Mutants of a 70-residue minibinder against 1-acyl-sn-glycerol-3-phosphate acyltransferase

The target was 1-acyl-sn-glycerol-3-phosphate acyltransferase from Bacillales.

Target sequence: MLRTLYGFMIMWGYLFVSIPTLVRLKKLPSSMSVAERDEIVHKMPKHWAMKVVKSTGAKVEVNGLEHLPKGPVLFVSNHQGNFDIPLLMAHIPKPLGFISKIEVKKLPIISSWMELLPCVFMDRKDRRQAVKSIQVGADLLKAGHSLVIFPEGTRSKGGPISEFKTGSFKLATKSSVPIVPITIDGSYKLFEEKGNRFYPGNVTITVNKPIQSEDYEQISVKELSELVQNKIQENLK

Starting binder sequence: SEEARIVRALYEYLAAMVEIGLREAKASGETDGEEDERIVREAFDEPLRRFAAFFLIVLREALRKRRERQ

A model of the two together, with the target as the first chain:
Amino acid sequence: MLRTLYGFMIMWGYLFVSIPTLVRLKKLPSSMSVAERDEIVHKMPKHWAMKVVKSTGAKVEVNGLEHLPKGPVLFVSNHQGNFDIPLLMAHIPKPLGFISKIEVKKLPIISSWMELLPCVFMDRKDRRQAVKSIQVGADLLKAGHSLVIFPEGTRSKGGPISEFKTGSFKLATKSSVPIVPITIDGSYKLFEEKGNRFYPGNVTITVNKPIQSEDYEQISVKELSELVQNKIQENLK
Amino acid sequence: SEEARIVRALYEYLAAMVEIGLREAKASGETDGEEDERIVREAFDEPLRRFAAFFLIVLREALRKRRERQ
Repeated sequence: MLRTLYGFMIMWGYLFVSIPTLVRLKKLPSSMSVAERDEIVHKMPKHWAMKVVKSTGAKVEVNGLEHLPKGPVLFVSNHQGNFDIPLLMAHIPKPLGFISKIEVKKLPIISSWMELLPCVFMDRKDRRQAVKSIQVGADLLKAGHSLVIFPEGTRSKGGPISEFKTGSFKLATKSSVPIVPITIDGSYKLFEEKGNRFYPGNVTITVNKPIQSEDYEQISVKELSELVQNKIQENLK
Repeated sequence: SEEARIVRALYEYLAAMVEIGLREAKASGETDGEEDERIVREAFDEPLRRFAAFFLIVLREALRKRRERQ
């Protein structure tokens, strides 16, 4: 109870502290390079994410950071819980946008930051919108932004990893960026396992070796999906 | 009422957080003076209203569950 109240105050308090910065960042010149812009825009979201994760009491181990390539990448991660997003923002040393479900647009302040990062909002119940969202994401990757997608489509919450939706991999094939598989293990313990309360736990984030376009263009999307899912599965438990 | 006091305290906390953000932006020279401050204060109102509405829903549900245990 007290930890969840504290985490709630930290999460929303820092979001309200961020409003002046958000207003200022909407004024950034359009001539600024993507790399320069992302470095400035992602600073406060990373700080917020670090505070939110810390408020749970989580102990986070990060492996494989030496695998991160320079330049834009598509991160493909399993999805265990709501803290997966702040965990990645806090612990991956690269500006990250997300392919996120459209319902997140309802959150005040958060949705405005997500538009600046930028993120892509997807309605998985609207096939036309979902296909358009994949193209928008591919264009952002080609422009130099990195993005994270959770191709399971739902959170596992401690259950087995779900079969990946192969359409997710069109983000990579349409943009030719490297794919970096990420395994998140234990994040559901921070919230979902204990009835949606902030609770301490051990979390491991593993950054796997990238798959370059030269390699993934040689196999089918189904084979690529299975390859990435197997790499992620190897680091669970 | 208990509900009204909780919401008022939360509002005051969040308003203070915005003032901290403004103070830090002024100290760093990142604001353009009075017009930027006005824009920030106006931008505060809509997020606060949406947050307060969401929080009230959560609070009322928690209070309902508490009464059901008695």

All structures and binding outcomes described here were computed, and none was measured.

With L14Y in the binder's first helix, the first mutant was predicted to bind less well than the starting design, which remained the current lead. L14 had rested against target F16, whereas the mutant could not be placed reliably on the target. A larger side chain ending in a hydroxyl may have suited this hydrophobic surface poorly.

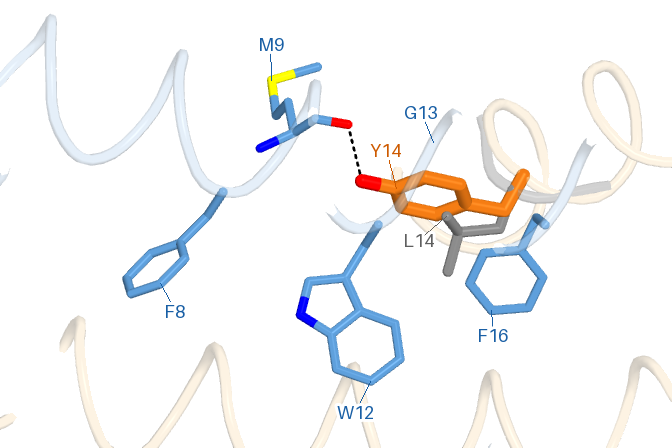
L14Y, with the old side chain in gray, the new one in orange, and target F8, M9, W12, G13 and F16 in blue. Throughout, dashed lines are the polar contacts of just the one model drawn; the text goes by what most predictions agree on, which may be fewer bonds.

Against the current lead, V40R in the second helix likely tied on predicted binding. Valine had touched target P20 and V23, while arginine found no stable partner. Elsewhere, binder I39 reached target P20 and binder E35 formed a salt bridge with target K27, although binder R38 brought a like charge near that lysine. Gains and losses may have balanced, and the mutation was dropped.

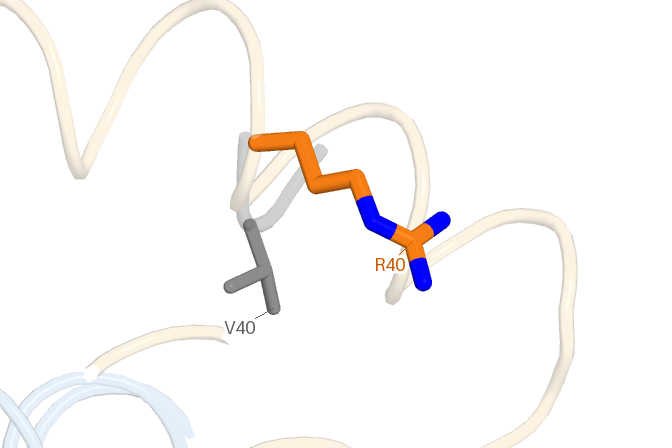
V40R, with the old binder laid onto the new pose and no target residue close enough to draw.

Swapping in R50Q gave a mutant expected to bind much like the current lead, so it was not retained. Glutamine preserved the second helix's contact with target loop residue P108 but lost arginine's hydrogen bond to the backbone of target K106. That bond apparently contributed little.

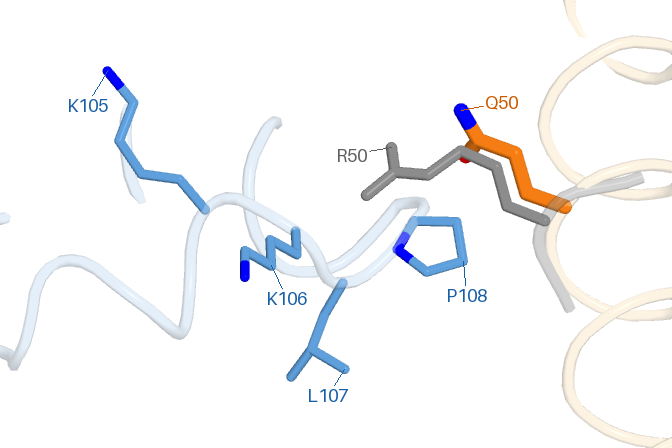
R50Q beside target K105, K106, L107 and P108.

Introducing L14I lowered predicted binding, and leucine was kept. Where leucine had met target F16, isoleucine yielded no dependable model of the complex. The two are alike in size and hydrophobicity, so shape probably mattered: isoleucine branches closer to the backbone, which restricts how it can sit on a helix.

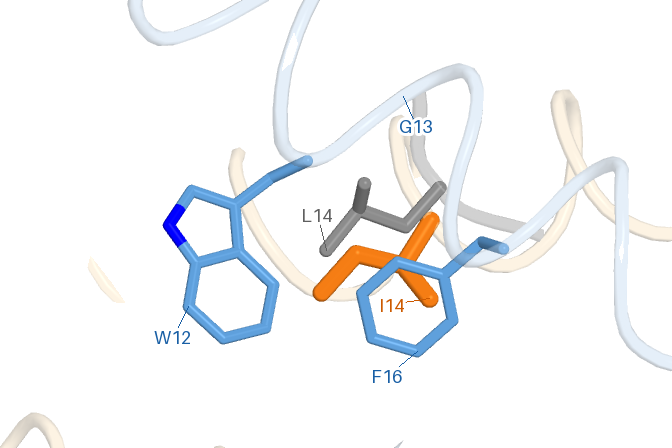
L14I near target W12, G13 and F16.

When V40S and F54L were made together in the second helix, the mutant was predicted to outperform the current lead. The small serine kept target P20 but released V23, while L54 reached target P108 from a position where phenylalanine had lacked a consistent partner. Binder I20 also met target V17, and binder E30 hydrogen-bonded to target T21. Neither mutation could be credited alone, and both were carried forward.

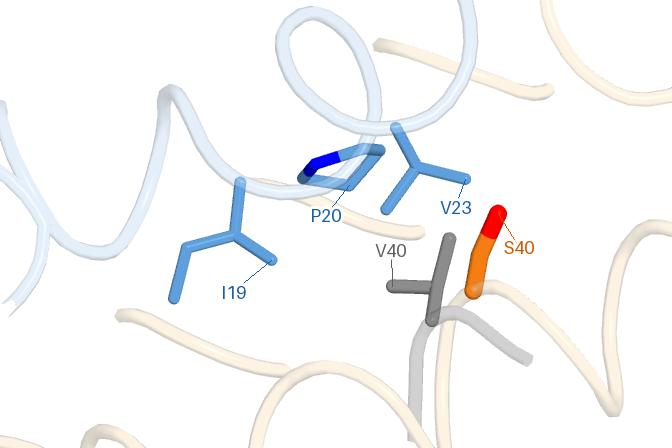
V40S facing target I19, P20 and V23.

Against this new lead, G21N lost heavily on computed binding and was rejected. Binder G21, in the first helix, had only grazed target V17 and P20, and the mutant had no well-defined bound arrangement. Glycine probably let the binder and target helices approach closely, leaving too little room for asparagine.

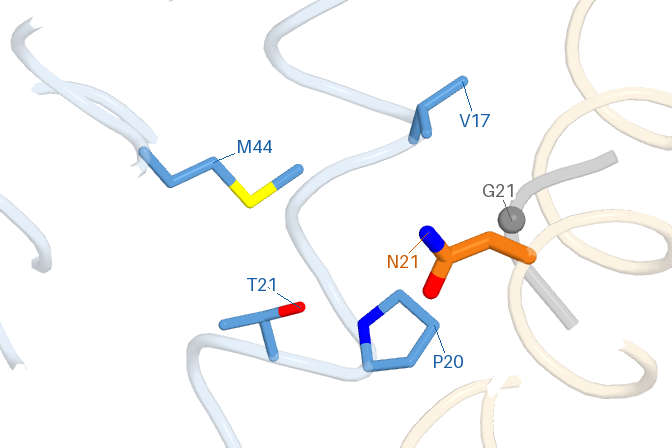
G21N among target V17, P20, T21 and M44.

Swapping L14Y and E24H into the first helix produced a weaker predicted binder, and neither was kept. Y14 extended beyond target F16 to W12 and G13, while H24 lost glutamate's marginal contact with target V17. Binder Y13 gave up both its hydrogen bond to the backbone of target M9 and its contact with target G13. The new tyrosine may have disturbed its neighbor, in keeping with the earlier L14Y result, but the effect of E24H was not separated.

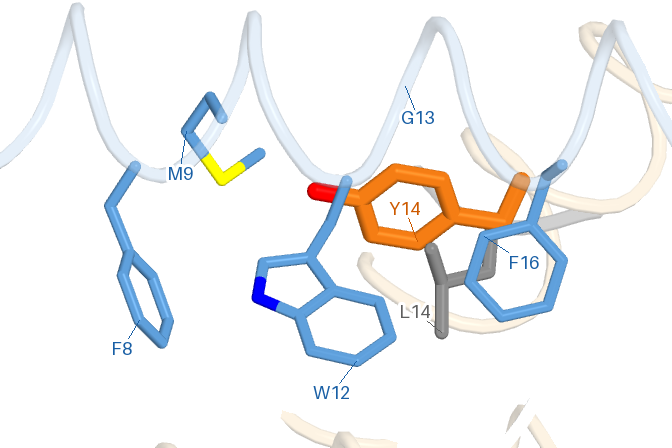
L14Y alongside target F8, M9, W12, G13 and F16.

Introducing P47Y in the second helix greatly raised predicted binding, and this mutant became the current lead. Proline had contacted only target I19 and I109. Tyrosine kept both, added target F16, L22 and P108, and hydrogen-bonded to target S112. Its ring appeared to fill a hydrophobic recess between a target helix and loop while giving the hydroxyl a polar partner. Removing proline may also have steadied the binder helix, along which D36 and I39 regained target K27 and V23, respectively.

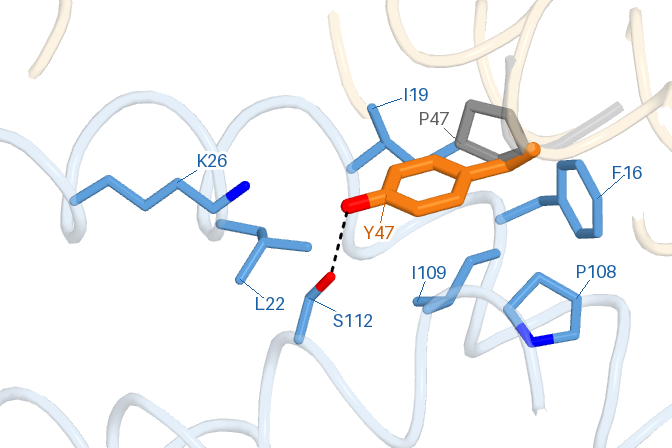
P47Y with target F16, I19, L22, K26, P108, I109 and S112.

When M17L was made in the first helix, the current lead remained the better predicted binder by a wide margin. Leucine touched target G13 and V17 just as methionine had, and target F16 lost binder Y47 while gaining binder V18. These contacts did not explain so large a loss. Possibly the flexible, unbranched methionine followed the surface over target G13 more closely.

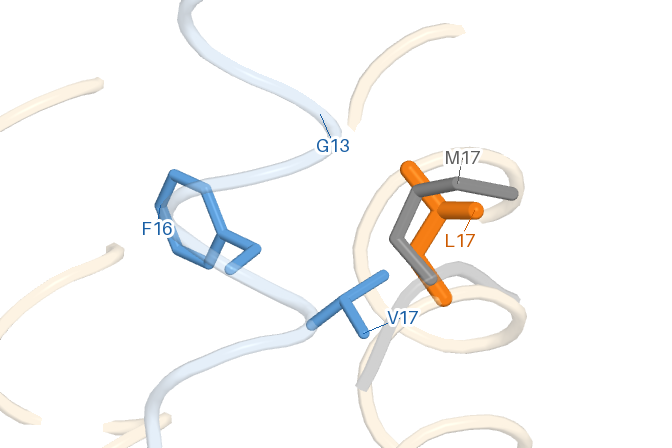
M17L opposite target G13, F16 and V17.

Against the current lead, the pair L22E and Y47L fell far behind in modelled binding and was discarded. Binder L22, in the first helix, had covered target P20, and binder Y47 had occupied the recess by target S112. No trustworthy complex emerged for the mutant. Either a charge on a nonpolar contact or the loss of the ring could have been responsible.

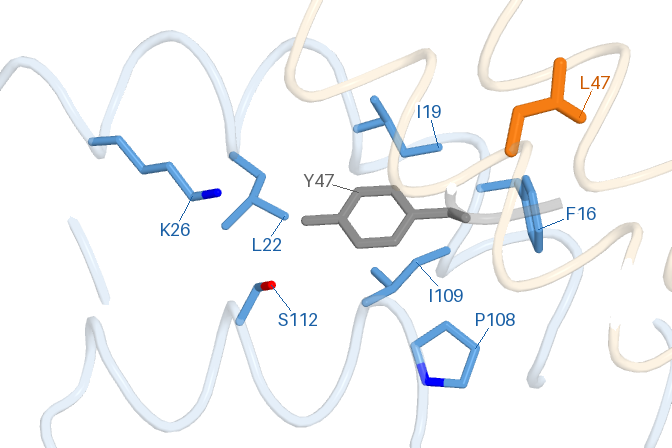
Y47L, with the mutant laid onto the earlier design's pose, near target F16, I19, L22, P108, I109 and S112.

Swapping in Y47L alone gave a much weaker predicted binder, so tyrosine stayed. The binder's placement was again uncertain, showing that this mutation sufficed for a large loss and leaving the cost of L22E unknown. Hydrophobicity alone seemed insufficient here, since leucine lacks both tyrosine's reach and a hydroxyl for target S112.

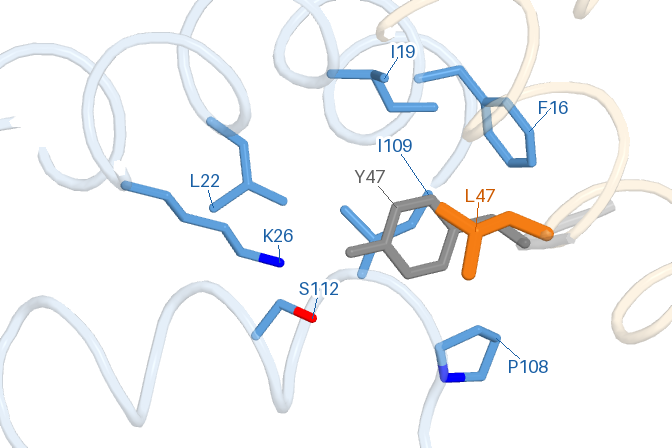
Y47L among target F16, I19, L22, P108, I109 and S112.

Introducing L14F left predicted binding essentially intact and was not adopted. Phenylalanine added target W12 and G13 to leucine's contact with F16, while target F16 gained binder M17 and lost binder Y47. Tolerance of this ring suggested that tyrosine's hydroxyl, more than its bulk, had been the difficulty at position 14.

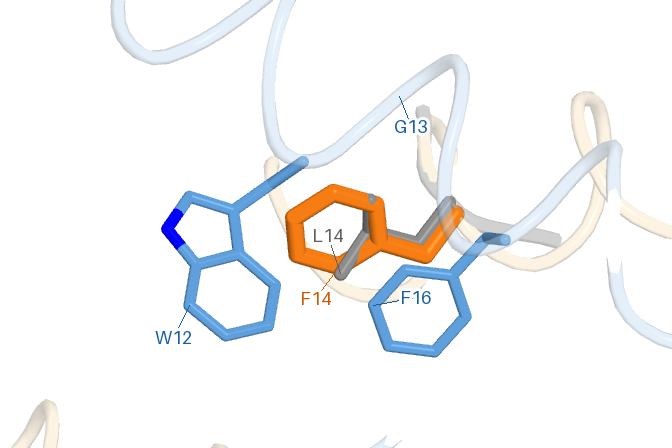
L14F beside target W12, G13 and F16.

With S40I in place, the mutant was predicted to match the current lead, which was retained. Isoleucine spanned target P20 and V23, where serine reached only P20, but binder Y47 lost target F16. More hydrophobic surface at this position brought no evident net benefit.

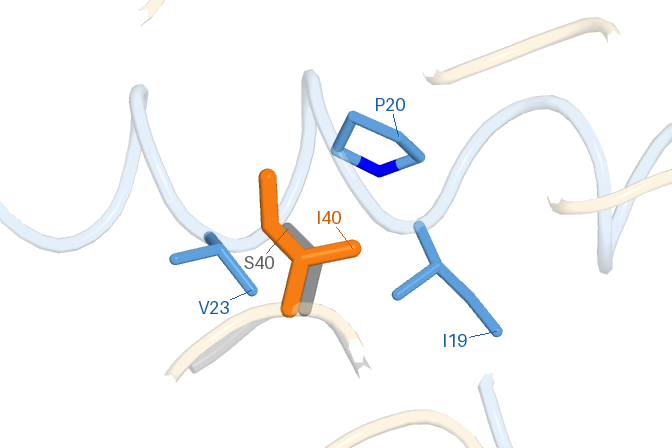
S40I facing target I19, P20 and V23.

Against the current lead, L48W in the second helix won on predicted binding and was carried forward. Tryptophan, like leucine, only brushed target F16. Binder M17 gained a contact with that residue, and binder F44 lost one with target I19. The contacts offered no clear explanation, although the large indole may have helped position neighboring binder side chains.

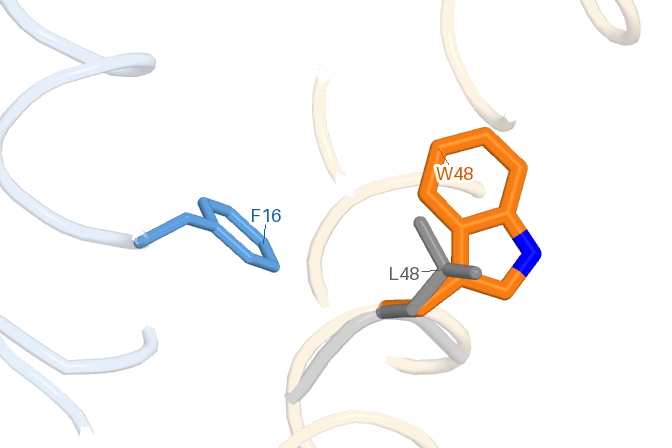
L48W next to target F16.

Swapping in R50W left the mutant about level with the current lead in computed binding, and arginine stayed. In this background arginine touched only target P108, whereas tryptophan lay along target K106, L107 and P108 and hydrogen-bonded to the K106 backbone. Together with R50Q, this implied that the grip of position 50 on the loop had little influence.

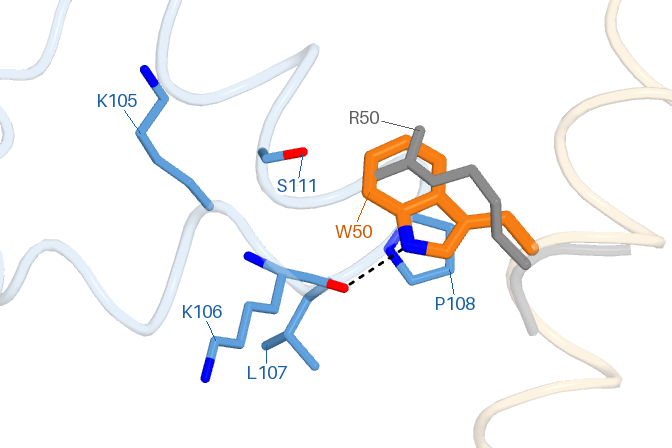
R50W along target K105, K106, L107, P108 and S111.

Introducing L14F, now alongside W48, left expected binding about the same, and leucine was retained. The ring again covered target W12, G13 and F16, and binder F44 recovered target I19. Binder Y47 once more lost target F16, suggesting that the larger residue traded one contact for others without improving the overall fit.

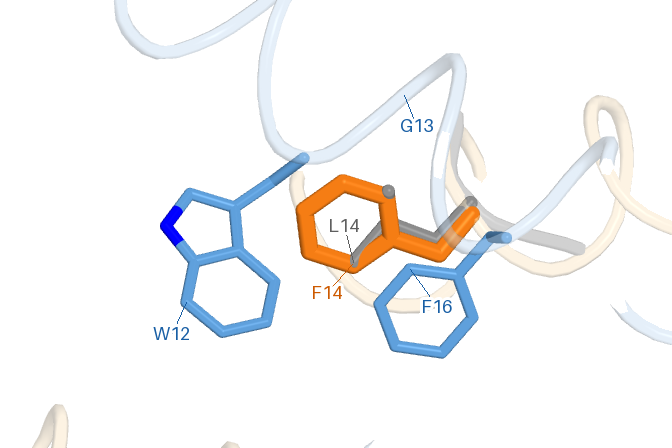
L14F near target W12, G13 and F16.

When S40V restored the starting residue, the mutant was predicted to equal the current lead and was set aside. Valine added target V23 to the P20 contact, while binder M17 lost target F16 and binder E30 lost a backbone hydrogen bond to target R24. Serine thus seemed dispensable in this background, which hinted, without proving it, that F54L had mattered more in the earlier pair.

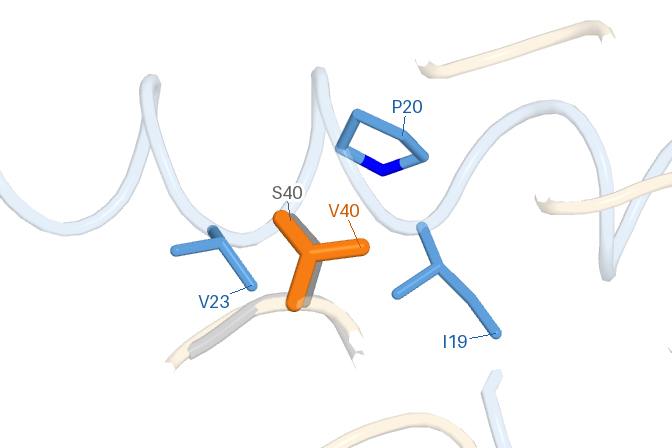
S40V opposite target I19, P20 and V23.

Against the current lead, E30L in the loop between the binder's helices was a likely tie in predicted binding and was not kept. Leucine maintained the backbone hydrogen bond to target R24 but lost glutamate's salt bridge and packing with that residue. The charge pair apparently added little, as is common where water competes for both partners.

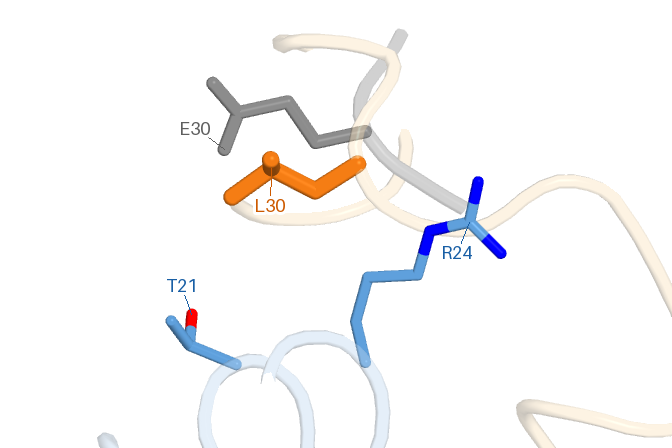
E30L beside target T21 and R24.

The best design overall carried V40S, P47Y, L48W and F54L. It had a confidently modelled interface and was predicted to bind far better than the starting design.

Final binder sequence: SEEARIVRALYEYLAAMVEIGLREAKASGETDGEEDERISREAFDEYWRRFAALFLIVLREALRKRRERQ

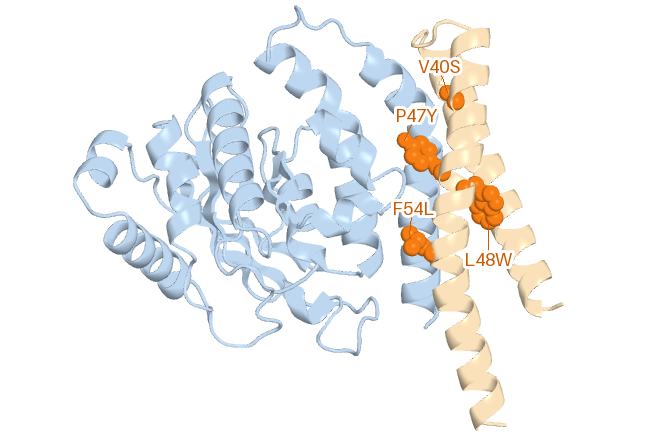
The whole final complex, with the target in pale blue, the binder in pale orange and side chains that differ from the start as orange spheres.

Overall, the predictions favored a binder that covered the target's hydrophobic helical surface from F8 to V23, centered on F16, and reached the target loop at P108 and I109. The clearest preference was for tyrosine at binder position 47, bridging these surfaces and hydrogen-bonding to target S112. The binder also did best with methionine at 17, glycine at 21, tryptophan at 48, and leucine or phenylalanine at 14. Binder Y13, V18, L22, F44, F51 and F55 supplied further packing, although none was tested individually, and L54 was supported only as part of a pair.

The predictions argued against tyrosine or isoleucine at binder position 14, leucine at 17, asparagine at 21, and proline or leucine at 47. Binder E30, D32 and D36 formed salt bridges with target R24 and K27, but the one made by E30 appeared expendable. Binder positions 40 and 50 accepted varied side chains, and extra contacts there did not improve predicted binding.